# Editing a minibinder against a bacterial CobW C-terminal domain-containing protein

The target was a bacterial CobW C-terminal domain-containing protein.

Target sequence: MGNLGAMGDGELRGAGGMGAEMGLFKERKWEHDLAERSRARFLVRGLLGCTCPEEIFDHYQVRQQVIGSLPAVELMMGDRLLVWIIDGDKIAEPEQTLGRLLHAGRTERDGRGLNRFRLVVVGDFLSWEKQWAHLAEEMDPKVHLHVLPDMEDQCHVKQK

Starting binder: MEAFDVSLEEIGKYSQEEFKELMKRMAQFYFENVDELSEEEQNELGRQYREARQYGREKNLAQ

Computed backbone of the complex, before any changes:
């Protein structure tokens, strides 16, 4: 049985800007973690609250992406759901960027024939969520914005 | 897992920073340990996370 996380084939096609110099450790961690079905399921169902059928977790892809100049992690699940996960620390001008990301995600969803798009911003962005989640759903009822806390991976911070 | 058995009443008394820290700890702990949870446990913990988060959002604890 093939491991979905073993695809590591660098789909990056030079986008706008010189993204190759940016630190991608969070994106690599997310990509690695979400290769595990149970973690992808918990993200989507538990943290994001999606009521999608269980079958989407049996057939999905995780890969790194670049949206404009922003690195992202992409989940494409069960020919139904598109998720982009973006490090909030890399968003310099949220007022101008969040709307562009939401429109880009909707366009990509439609271009791939998917049903729903969820934008996930990771970091200290909770103050932006209420307004922008509302604006996303006004634009399109199947476009959503979520904010997640930045989950640390350093063991010394969580000493027993 | 008793560290996250916090009532909504207690969360309503949290400062913004305490609320943000609780959300971070819940998400991180559950996400890191999901393989040791049954699906029933995952569903319940997900529900608890979302409920706490919605409550804090309604009380402006996220500001």
């Amino acid at each position: 049985m093939g491991n979905l996380g073993a695809m590591g084939d660098g789909e990056l096609r030079g986008a706008g800007g010189m993204g190759a110099e940016m630190g991608l450790f969070k994106e690599r961690k997310w990509e690695h973690d979400l290769a595990e079905r149970s973690r992808a399921r918990f993200l989507v169902r538990g943290l994001l609250g999606c009521t999608c059928p269980e079958e989407i977790f049996d057939h999905y892809q995780v890969r790194q992406q670049v949206i404009g100049s922003l690195p992202a992690v992409e989940l494409m699940m069960g020919d139904r759901l598109l998720v982009w996960i973006i490090d909030g620390d890399k968003i310099a001008e949220p007022e101008q960027t969040l709307g562009r990301l939401l429109h880009a995600g909707r366009t990509e969803r439609d271009g791939r024939g998917l049903n729903r798009f969820r934008l996930v911003v990771v970091g200290d962005f909770l103050s932006w969520e209420k307004q922008w989640a509302h604006l996303a759903e006004e634009m399109d009822p199947k476009v959503h914005l979520h904010v997640l806390p930045d989950m640390e991976d350093q063991c010394h911070v969580k000493q027993k | 897992m008793e560290a996250f058995d916090v009532s909504l009443e207690e969360i309503g008394k949290y400062s913004q920073e305490e609320f943000k820290e609780l959300m971070k700890r819940m998400a991180q702990f559950y996400f890191e340990n999901v393989d040791e949870l049954s699906e029933e446990e995952q569903n319940e913990l997900g529900r608890q996370y979302r409920e706490a988060r919605q409550y804090g959002r309604e009380k402006n604890l996220a500001q």

All structures and effects on binding were computed by a structure prediction model, so they are plausible estimates rather than measurements.

## Step 1: Tyr24, Met27, His28 and Trp42

The binder received tyrosine in place of Lys24, methionine in place of Ala27, histidine in place of Gln28 and tryptophan in place of Gln42. On the target, Lys24 had touched Pro149, Ala27 and Gln28 had met Met151, and Gln42 had lain against Phe42 while hydrogen-bonding to Arg41.

The variant was predicted to bind much worse, and the starting design remained the current lead. Tyr24 and Met27 reached more target residues, but His28 only grazed Met151 and Trp42 lacked the hydrogen bond. Crowding near Met151 or the missing bond may have contributed.

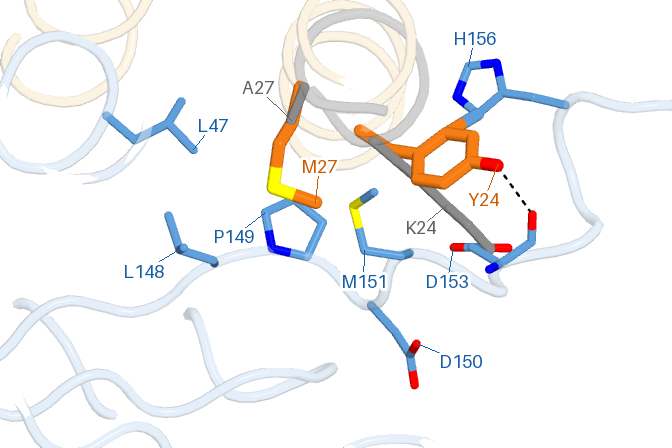
Tyr24 and Met27 (orange) in place of lysine and alanine (gray), with target residues including Leu47, Pro149 and Met151 in blue. Only one of the repeated predictions is pictured each time, with dashes for its possible hydrogen bonds; the text counts only contacts that most of the models share.

## Step 2: Lys32 and His50

The edits were lysine in place of Glu32 and histidine in place of Arg50. Glu32 had made a backbone hydrogen bond to target Arg39, and Arg50 had bonded to the backbone of target Arg45 and Gly46.

Predicted affinity fell sharply, and both edits were dropped. His50 bonded to the target backbone at Gly46, Leu47 and Gly49, but not Arg45. Lys32 lost its bond and put a positive charge near Arg39, so either edit could have been costly.

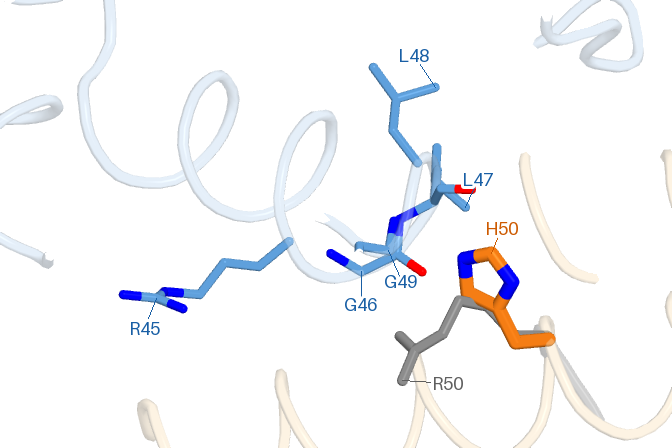
Histidine in place of Arg50, beside target Arg45 through Gly49.

## Step 3: Asn50

This step put asparagine alone in place of Arg50, which had touched target Gly49 as well as bonding to the nearby backbone.

The result was a poorer predicted binder and was discarded. Asn50 held only the bond to target Gly46. Arginine's length and multiple hydrogen-bond donors probably suited this stretch of backbone better.

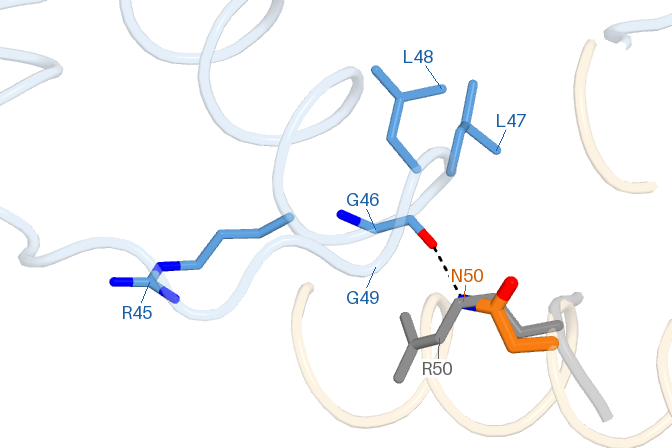
Asparagine in place of Arg50, beside target Arg45 through Gly49.

## Step 4: Gln53 and Phe56

Glutamine went in place of Arg53 and phenylalanine in place of Gly56. Arg53 had formed a salt bridge with target Glu129 and a hydrogen bond to the Val147 backbone, while Gly56 had no stable target contact.

Predicted affinity was lower, so the current lead stood. Gln53 preserved the backbone bond but not the salt bridge, and Phe56 found no steady partner. The missing charge was a plausible cause, although it was not tested alone.

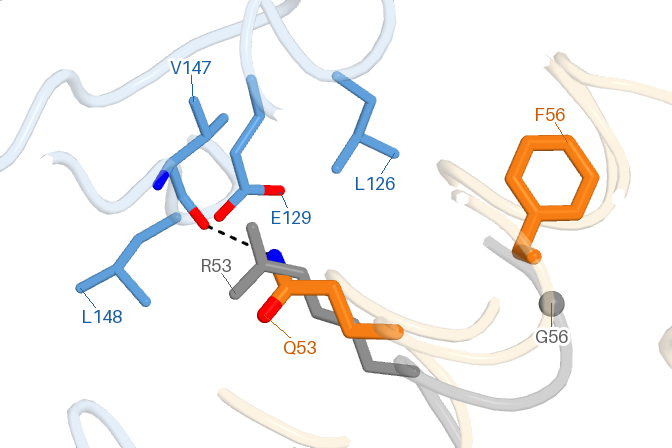
Gln53 and Phe56 in place of arginine and glycine, with target Leu126, Glu129 and Val147.

## Step 5: Asn28 and Glu34

The binder took asparagine in place of Gln28, a neighbor of target Met151, and glutamate in place of Val34, which had nestled against target Ser38, Arg39 and Phe42.

The pair was predicted to be damaging and was not kept. Asn28 still met Met151. Glu34 gained a salt bridge to Arg39 but approached the target's acidic Glu36, and binder Phe31 lost touch with target Trp30, Asp33 and Leu34. The new bridge may not have repaid the repulsion and disturbed packing.

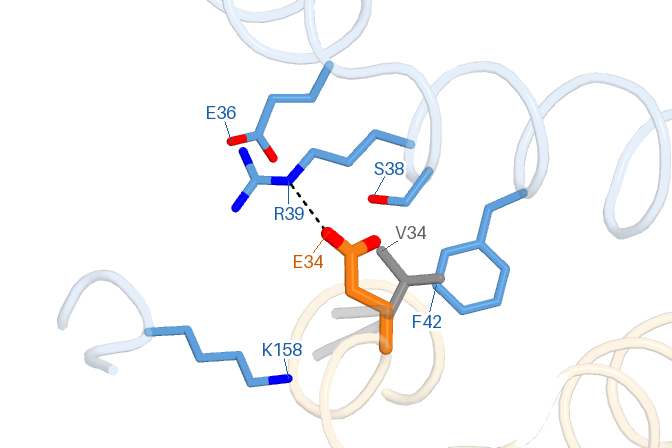
Glutamate in place of Val34, near target Glu36, Ser38, Arg39 and Phe42.

## Step 6: Phe39

The sole edit was phenylalanine in place of Glu39, which had rested against target Arg41, close to the like-charged Glu54.

Predicted affinity was essentially unchanged, and the edit was not adopted. Phe39 also leaned on Arg41, suggesting that this contact did not require an acid.

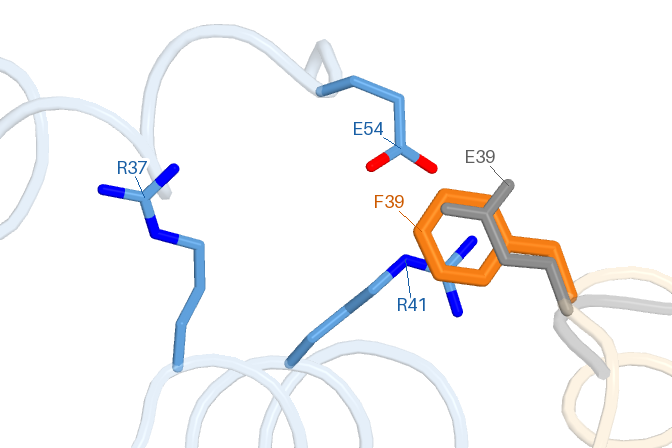
Phenylalanine in place of Glu39, near target Arg37, Arg41 and Glu54.

## Step 7: Asp43 and Tyr61

Aspartate was put in place of Asn43, which had hydrogen-bonded to target Arg41, and tyrosine in place of Leu61, a loop residue without a lasting target contact.

This design was predicted to bind better and became the current lead. Asp43 formed salt bridges with target Arg41 and Arg45, despite the nearby Glu54. Tyr61 settled against target Leu126, which binder Ala62 no longer touched. Either the charge pairing or the larger nonpolar surface could have helped.

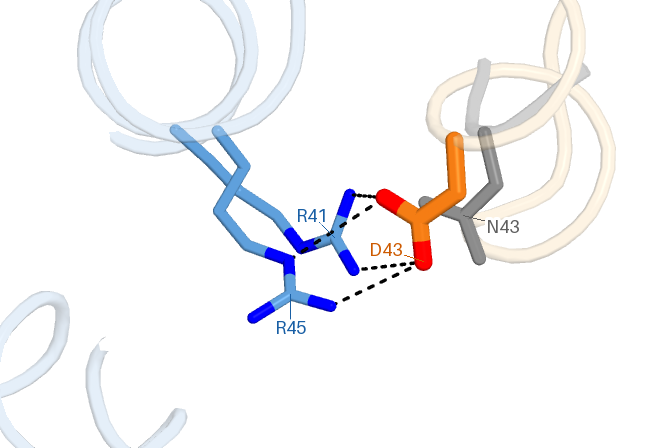
Aspartate in place of Asn43, with target Arg41 and Arg45.

## Step 8: Glu20, Lys23, Gly27 and Phe30

The second helix received glutamate in place of Lys20, lysine in place of Met23, glycine in place of Ala27 and phenylalanine in place of Tyr30. Lys20 had formed a salt bridge with target Asp124, Met23 had brushed Pro149, Ala27 had touched Met151 and Tyr30 had met Phe42.

Predicted affinity dropped steeply, and the set was rejected. Phe30 maintained its contact, but Glu20 and Lys23 only skimmed target Leu126, and binder positions 27 and 28 both lost Met151. Charge reversal near Asp124 and a helix-weakening glycine were both possible causes.

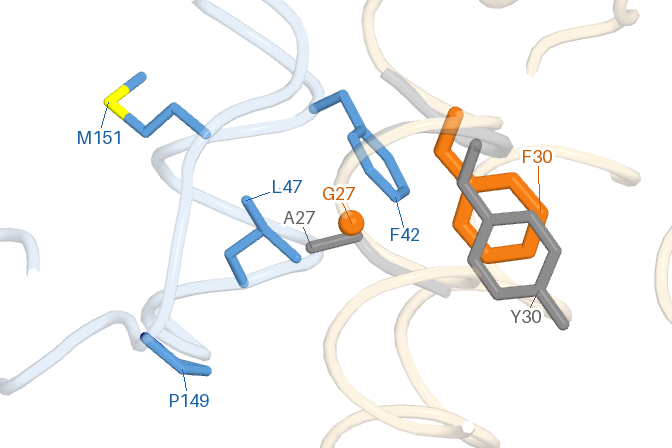
Phe30 and Gly27 in place of tyrosine and alanine, with target Phe42, Leu47, Pro149 and Met151.

## Step 9: Leu31

Leucine was tried in place of Phe31, whose ring had contacted target Trp30, Asp33, Leu34, Arg39 and Met151.

The variant was predicted to bind worse and was set aside. Leu31 reached only target Arg39 and Phe42, while binder Val34 and Gln42 lost their packing against Phe42. The branched side chain may have fitted poorly and unsettled its neighbors.

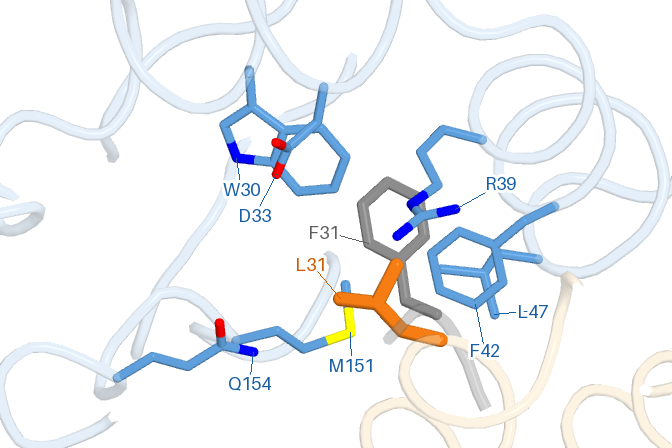
Leucine in place of Phe31, among target Trp30, Arg39, Phe42 and Met151.

## Step 10: Glu31 and Gln50

This step combined glutamate in place of Phe31, whose contacts included target Trp30 and Met151, with glutamine in place of Arg50, the partner of the target backbone at Arg45 and Gly46.

Predicted affinity fell, leaving the current lead unchanged. Glu31 brought a charge against target Phe42 and Met151, near the acidic Asp33. Gln50 bonded to target Gly46 and Leu47 but, like histidine and asparagine, missed Arg45. Both changes could have carried a cost.

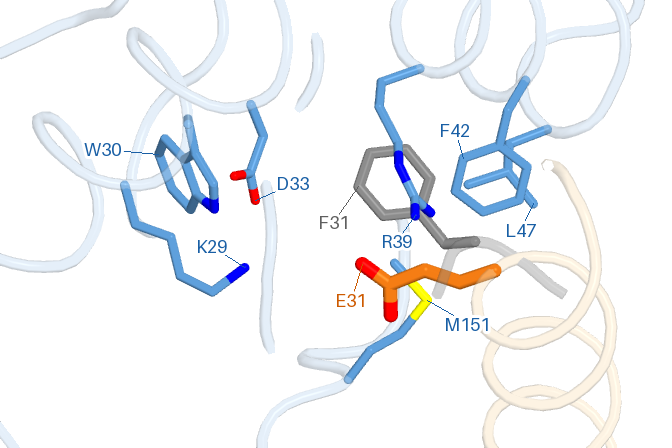
Glutamate in place of Phe31, near target Asp33, Arg39, Phe42 and Met151.

## Step 11: Lys53

The edit was lysine in place of Arg53, which in the current lead had touched target Leu126 besides engaging Glu129 and the Val147 backbone.

Predicted affinity rose, and this variant became the current lead. Lys53 retained both polar interactions without touching Leu126, and binder Lys24 gained a salt bridge to target Asp153. Together with step 4, this suggested a preference for positive charge here, although the local contacts did not explain lysine's advantage.

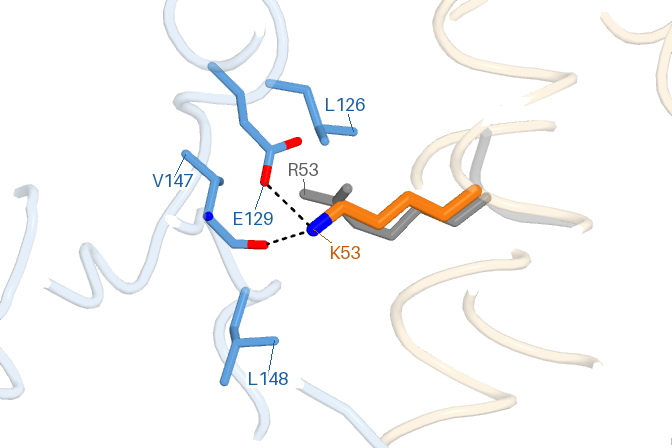
Lysine in place of Arg53, with target Leu126, Glu129 and Val147.

## Step 12: His39

Histidine went in place of Glu39, which by then formed salt bridges with target Arg37 and Arg41 while remaining near Glu54.

The edit was predicted to be tolerated, without a clear gain, and the current lead stayed. His39 simply lay against Arg41. Relief from Glu54 may have offset the lost bridges.

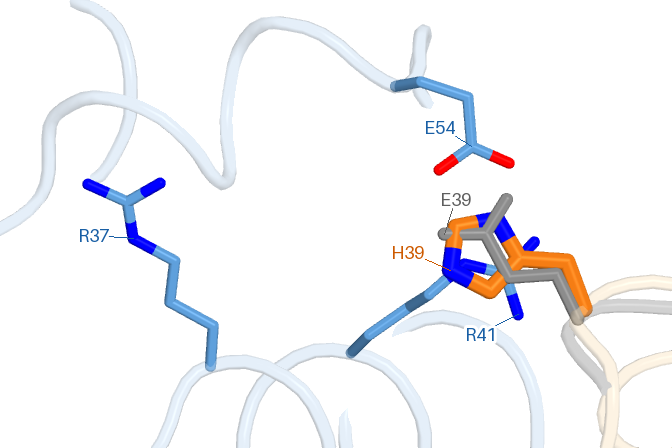
Histidine in place of Glu39, near target Arg37, Arg41 and Glu54.

## Step 13: Glu27

Glutamate was introduced in place of Ala27, whose methyl group had sat against target Met151.

The design was a far poorer predicted binder and was dropped. Glu27 touched target Leu148 instead, binder Gln28 also lost Met151, and binder Phe31 lost target Trp30. A larger, charged group probably disrupted this nonpolar site, consistent with alanine fitting more closely than the methionine and glycine tried in combinations.

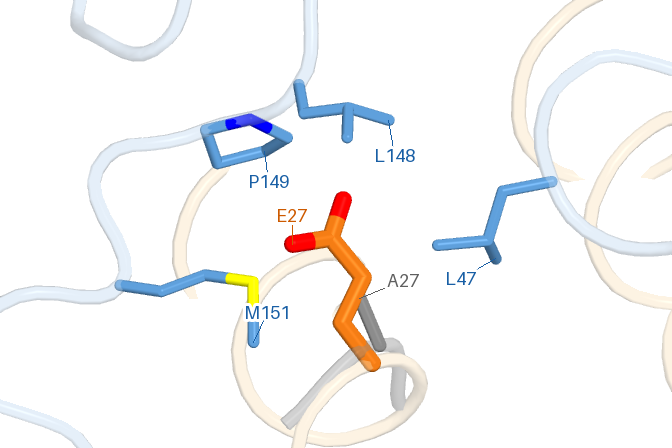
Glutamate in place of Ala27, among target Leu47, Leu148, Pro149 and Met151.

## Step 14: Leu14, Met28, Met31 and His39

The binder received leucine in place of Tyr14, methionine in place of both Gln28 and Phe31, and histidine in place of Glu39. Tyr14 had no steady target contact. Gln28 had touched Met151, Phe31 had spanned the target's Trp30, Arg39 and Met151 patch, and Glu39 had paired with Arg37 and Arg41.

Predicted affinity was higher, making this the current lead. Met28 extended along target Met151, Glu152 and Asp153. Met31 gave up Trp30 and Met151 but lay against target Arg39, Phe42 and Leu47, keeping the backbone bond to Arg39. His39 rested on Arg41, and Leu14 made no stable contact. Since His39 alone had changed little, the flexible methionines were plausible contributors, though neither was isolated.

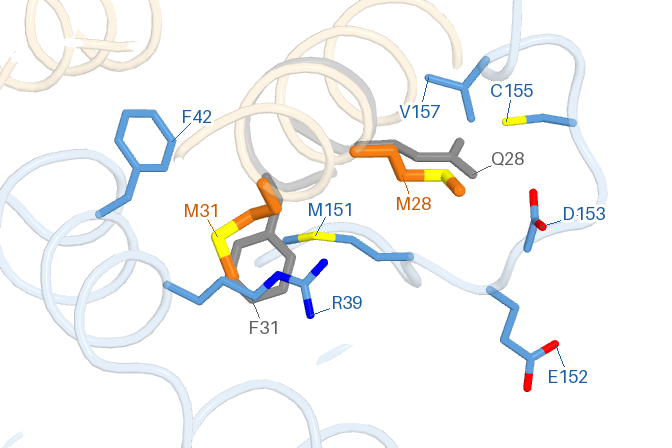
Methionines in place of Phe31 and Gln28, with target Arg39, Phe42, Met151, Glu152 and Asp153.

## Step 15: Ile31, Glu43, Met49 and Asn63

The edits were isoleucine in place of Met31, glutamate in place of Asp43, methionine in place of Tyr49 and asparagine in place of Gln63. On the target, Met31 had contacted Arg39, Phe42 and Leu47, Asp43 had paired with Arg41 and Arg45, Tyr49 had met Leu47, and Gln63 had grazed Lys130.

The combination was predicted to be strongly damaging and was rejected. Glu43 and Met49 preserved their predecessors' contacts, while Asn63 had no steady partner. Ile31 touched only Met151, and binder Val34 lost target Ser38 and Arg39. As with leucine, branching at position 31 was a possible culprit.

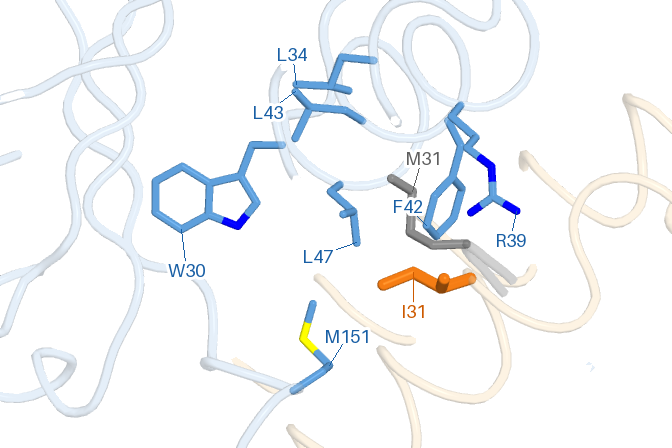
Isoleucine in place of Met31, near target Arg39, Phe42, Leu47 and Met151.

## Step 16: Ser46

Serine was put in place of the binder's Gly46, which had lightly touched the target's Phe42 and Gly46.

Predicted affinity fell markedly, so glycine was retained. Ser46 pressed against target Gly46, and binder Arg50 lost contact with target Leu47. The chains probably approached too closely here for even a small side chain.

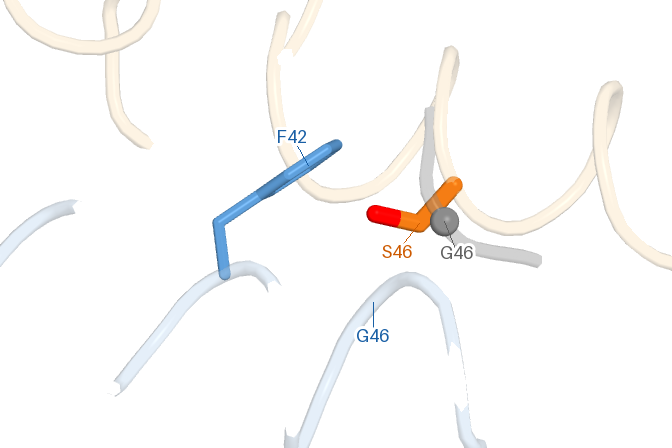
Serine in place of binder Gly46, facing target Phe42 and Gly46.

## Step 17: Trp28, Val32, Thr35 and Tyr39

The binder took tryptophan in place of Met28, valine in place of Glu32, threonine in place of Asp35 and tyrosine in place of His39. Met28 had lain along target Met151 through Asp153, Glu32 had been near Asp153, Asp35 had hydrogen-bonded to Ser38 beside Glu36, and His39 had touched Arg41.

The variant was predicted to bind worse and was not kept. Trp28 reached only Met151, Val32 skimmed target Arg39, Thr35 touched Glu36 without the Ser38 bond, and Tyr39 met Arg41 and Glu54. The lost packing and hydrogen bond may have outweighed the removal of like-charge pairs.

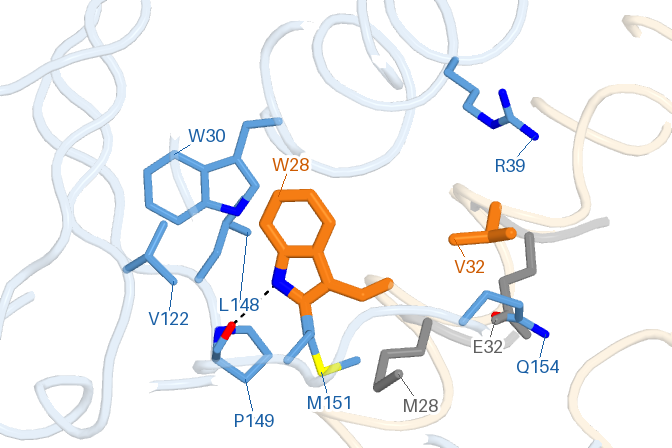
Trp28 and Val32 in place of methionine and glutamate, with target Trp30, Arg39, Pro149 and Met151.

## The resulting design and the target's preferences

The best design came from step 14 and was predicted to bind much better than the start, with a confidently modelled interface. It carried Asp43 and Tyr61 from step 7, Lys53 from step 11, and Leu14, Met28, Met31 and His39 from step 14.

Final binder: MEAFDVSLEEIGKLSQEEFKELMKRMAMFYMENVDELSHEEQDELGRQYREAKQYGREKNYAQ

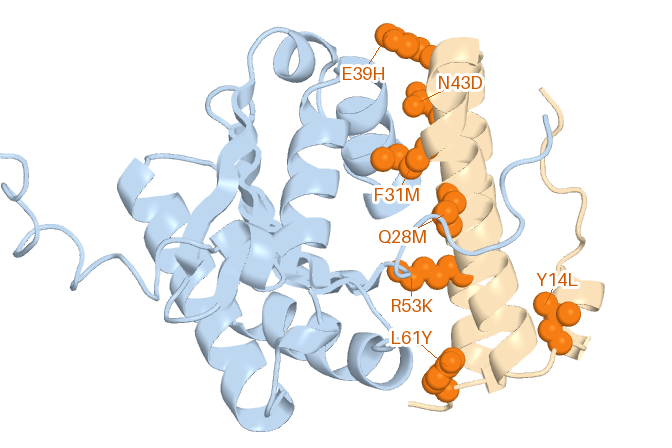
The final complex, with the target in pale blue, the binder in pale orange and the side chains that differ from the start as orange spheres.

The predictions favored close nonpolar packing on the target's Phe42, Leu47 and Met151. In the binder, this meant a small alanine at 27, valine at 34, and phenylalanine or methionine at 31. Glycine at 46 appeared necessary for close approach. Methionine at 28 and tyrosine at 61 were favored only as parts of combined edits.

Around this core, the modelled interface relied on binder Arg50 for hydrogen bonds to the target backbone and on complementary charges: Lys20 facing Asp124, Asp43 facing Arg41 and Arg45, and Lys53 and Arg57 facing Glu129. Binder position 39 tolerated varied side chains. The predictions argued against acids at binder positions 27, 31 and 34, branched aliphatic residues at 31, added bulk at 46, shorter residues at 50 and loss of positive charge at 53, most directly where single edits tested them at 27, 31, 46 and 50.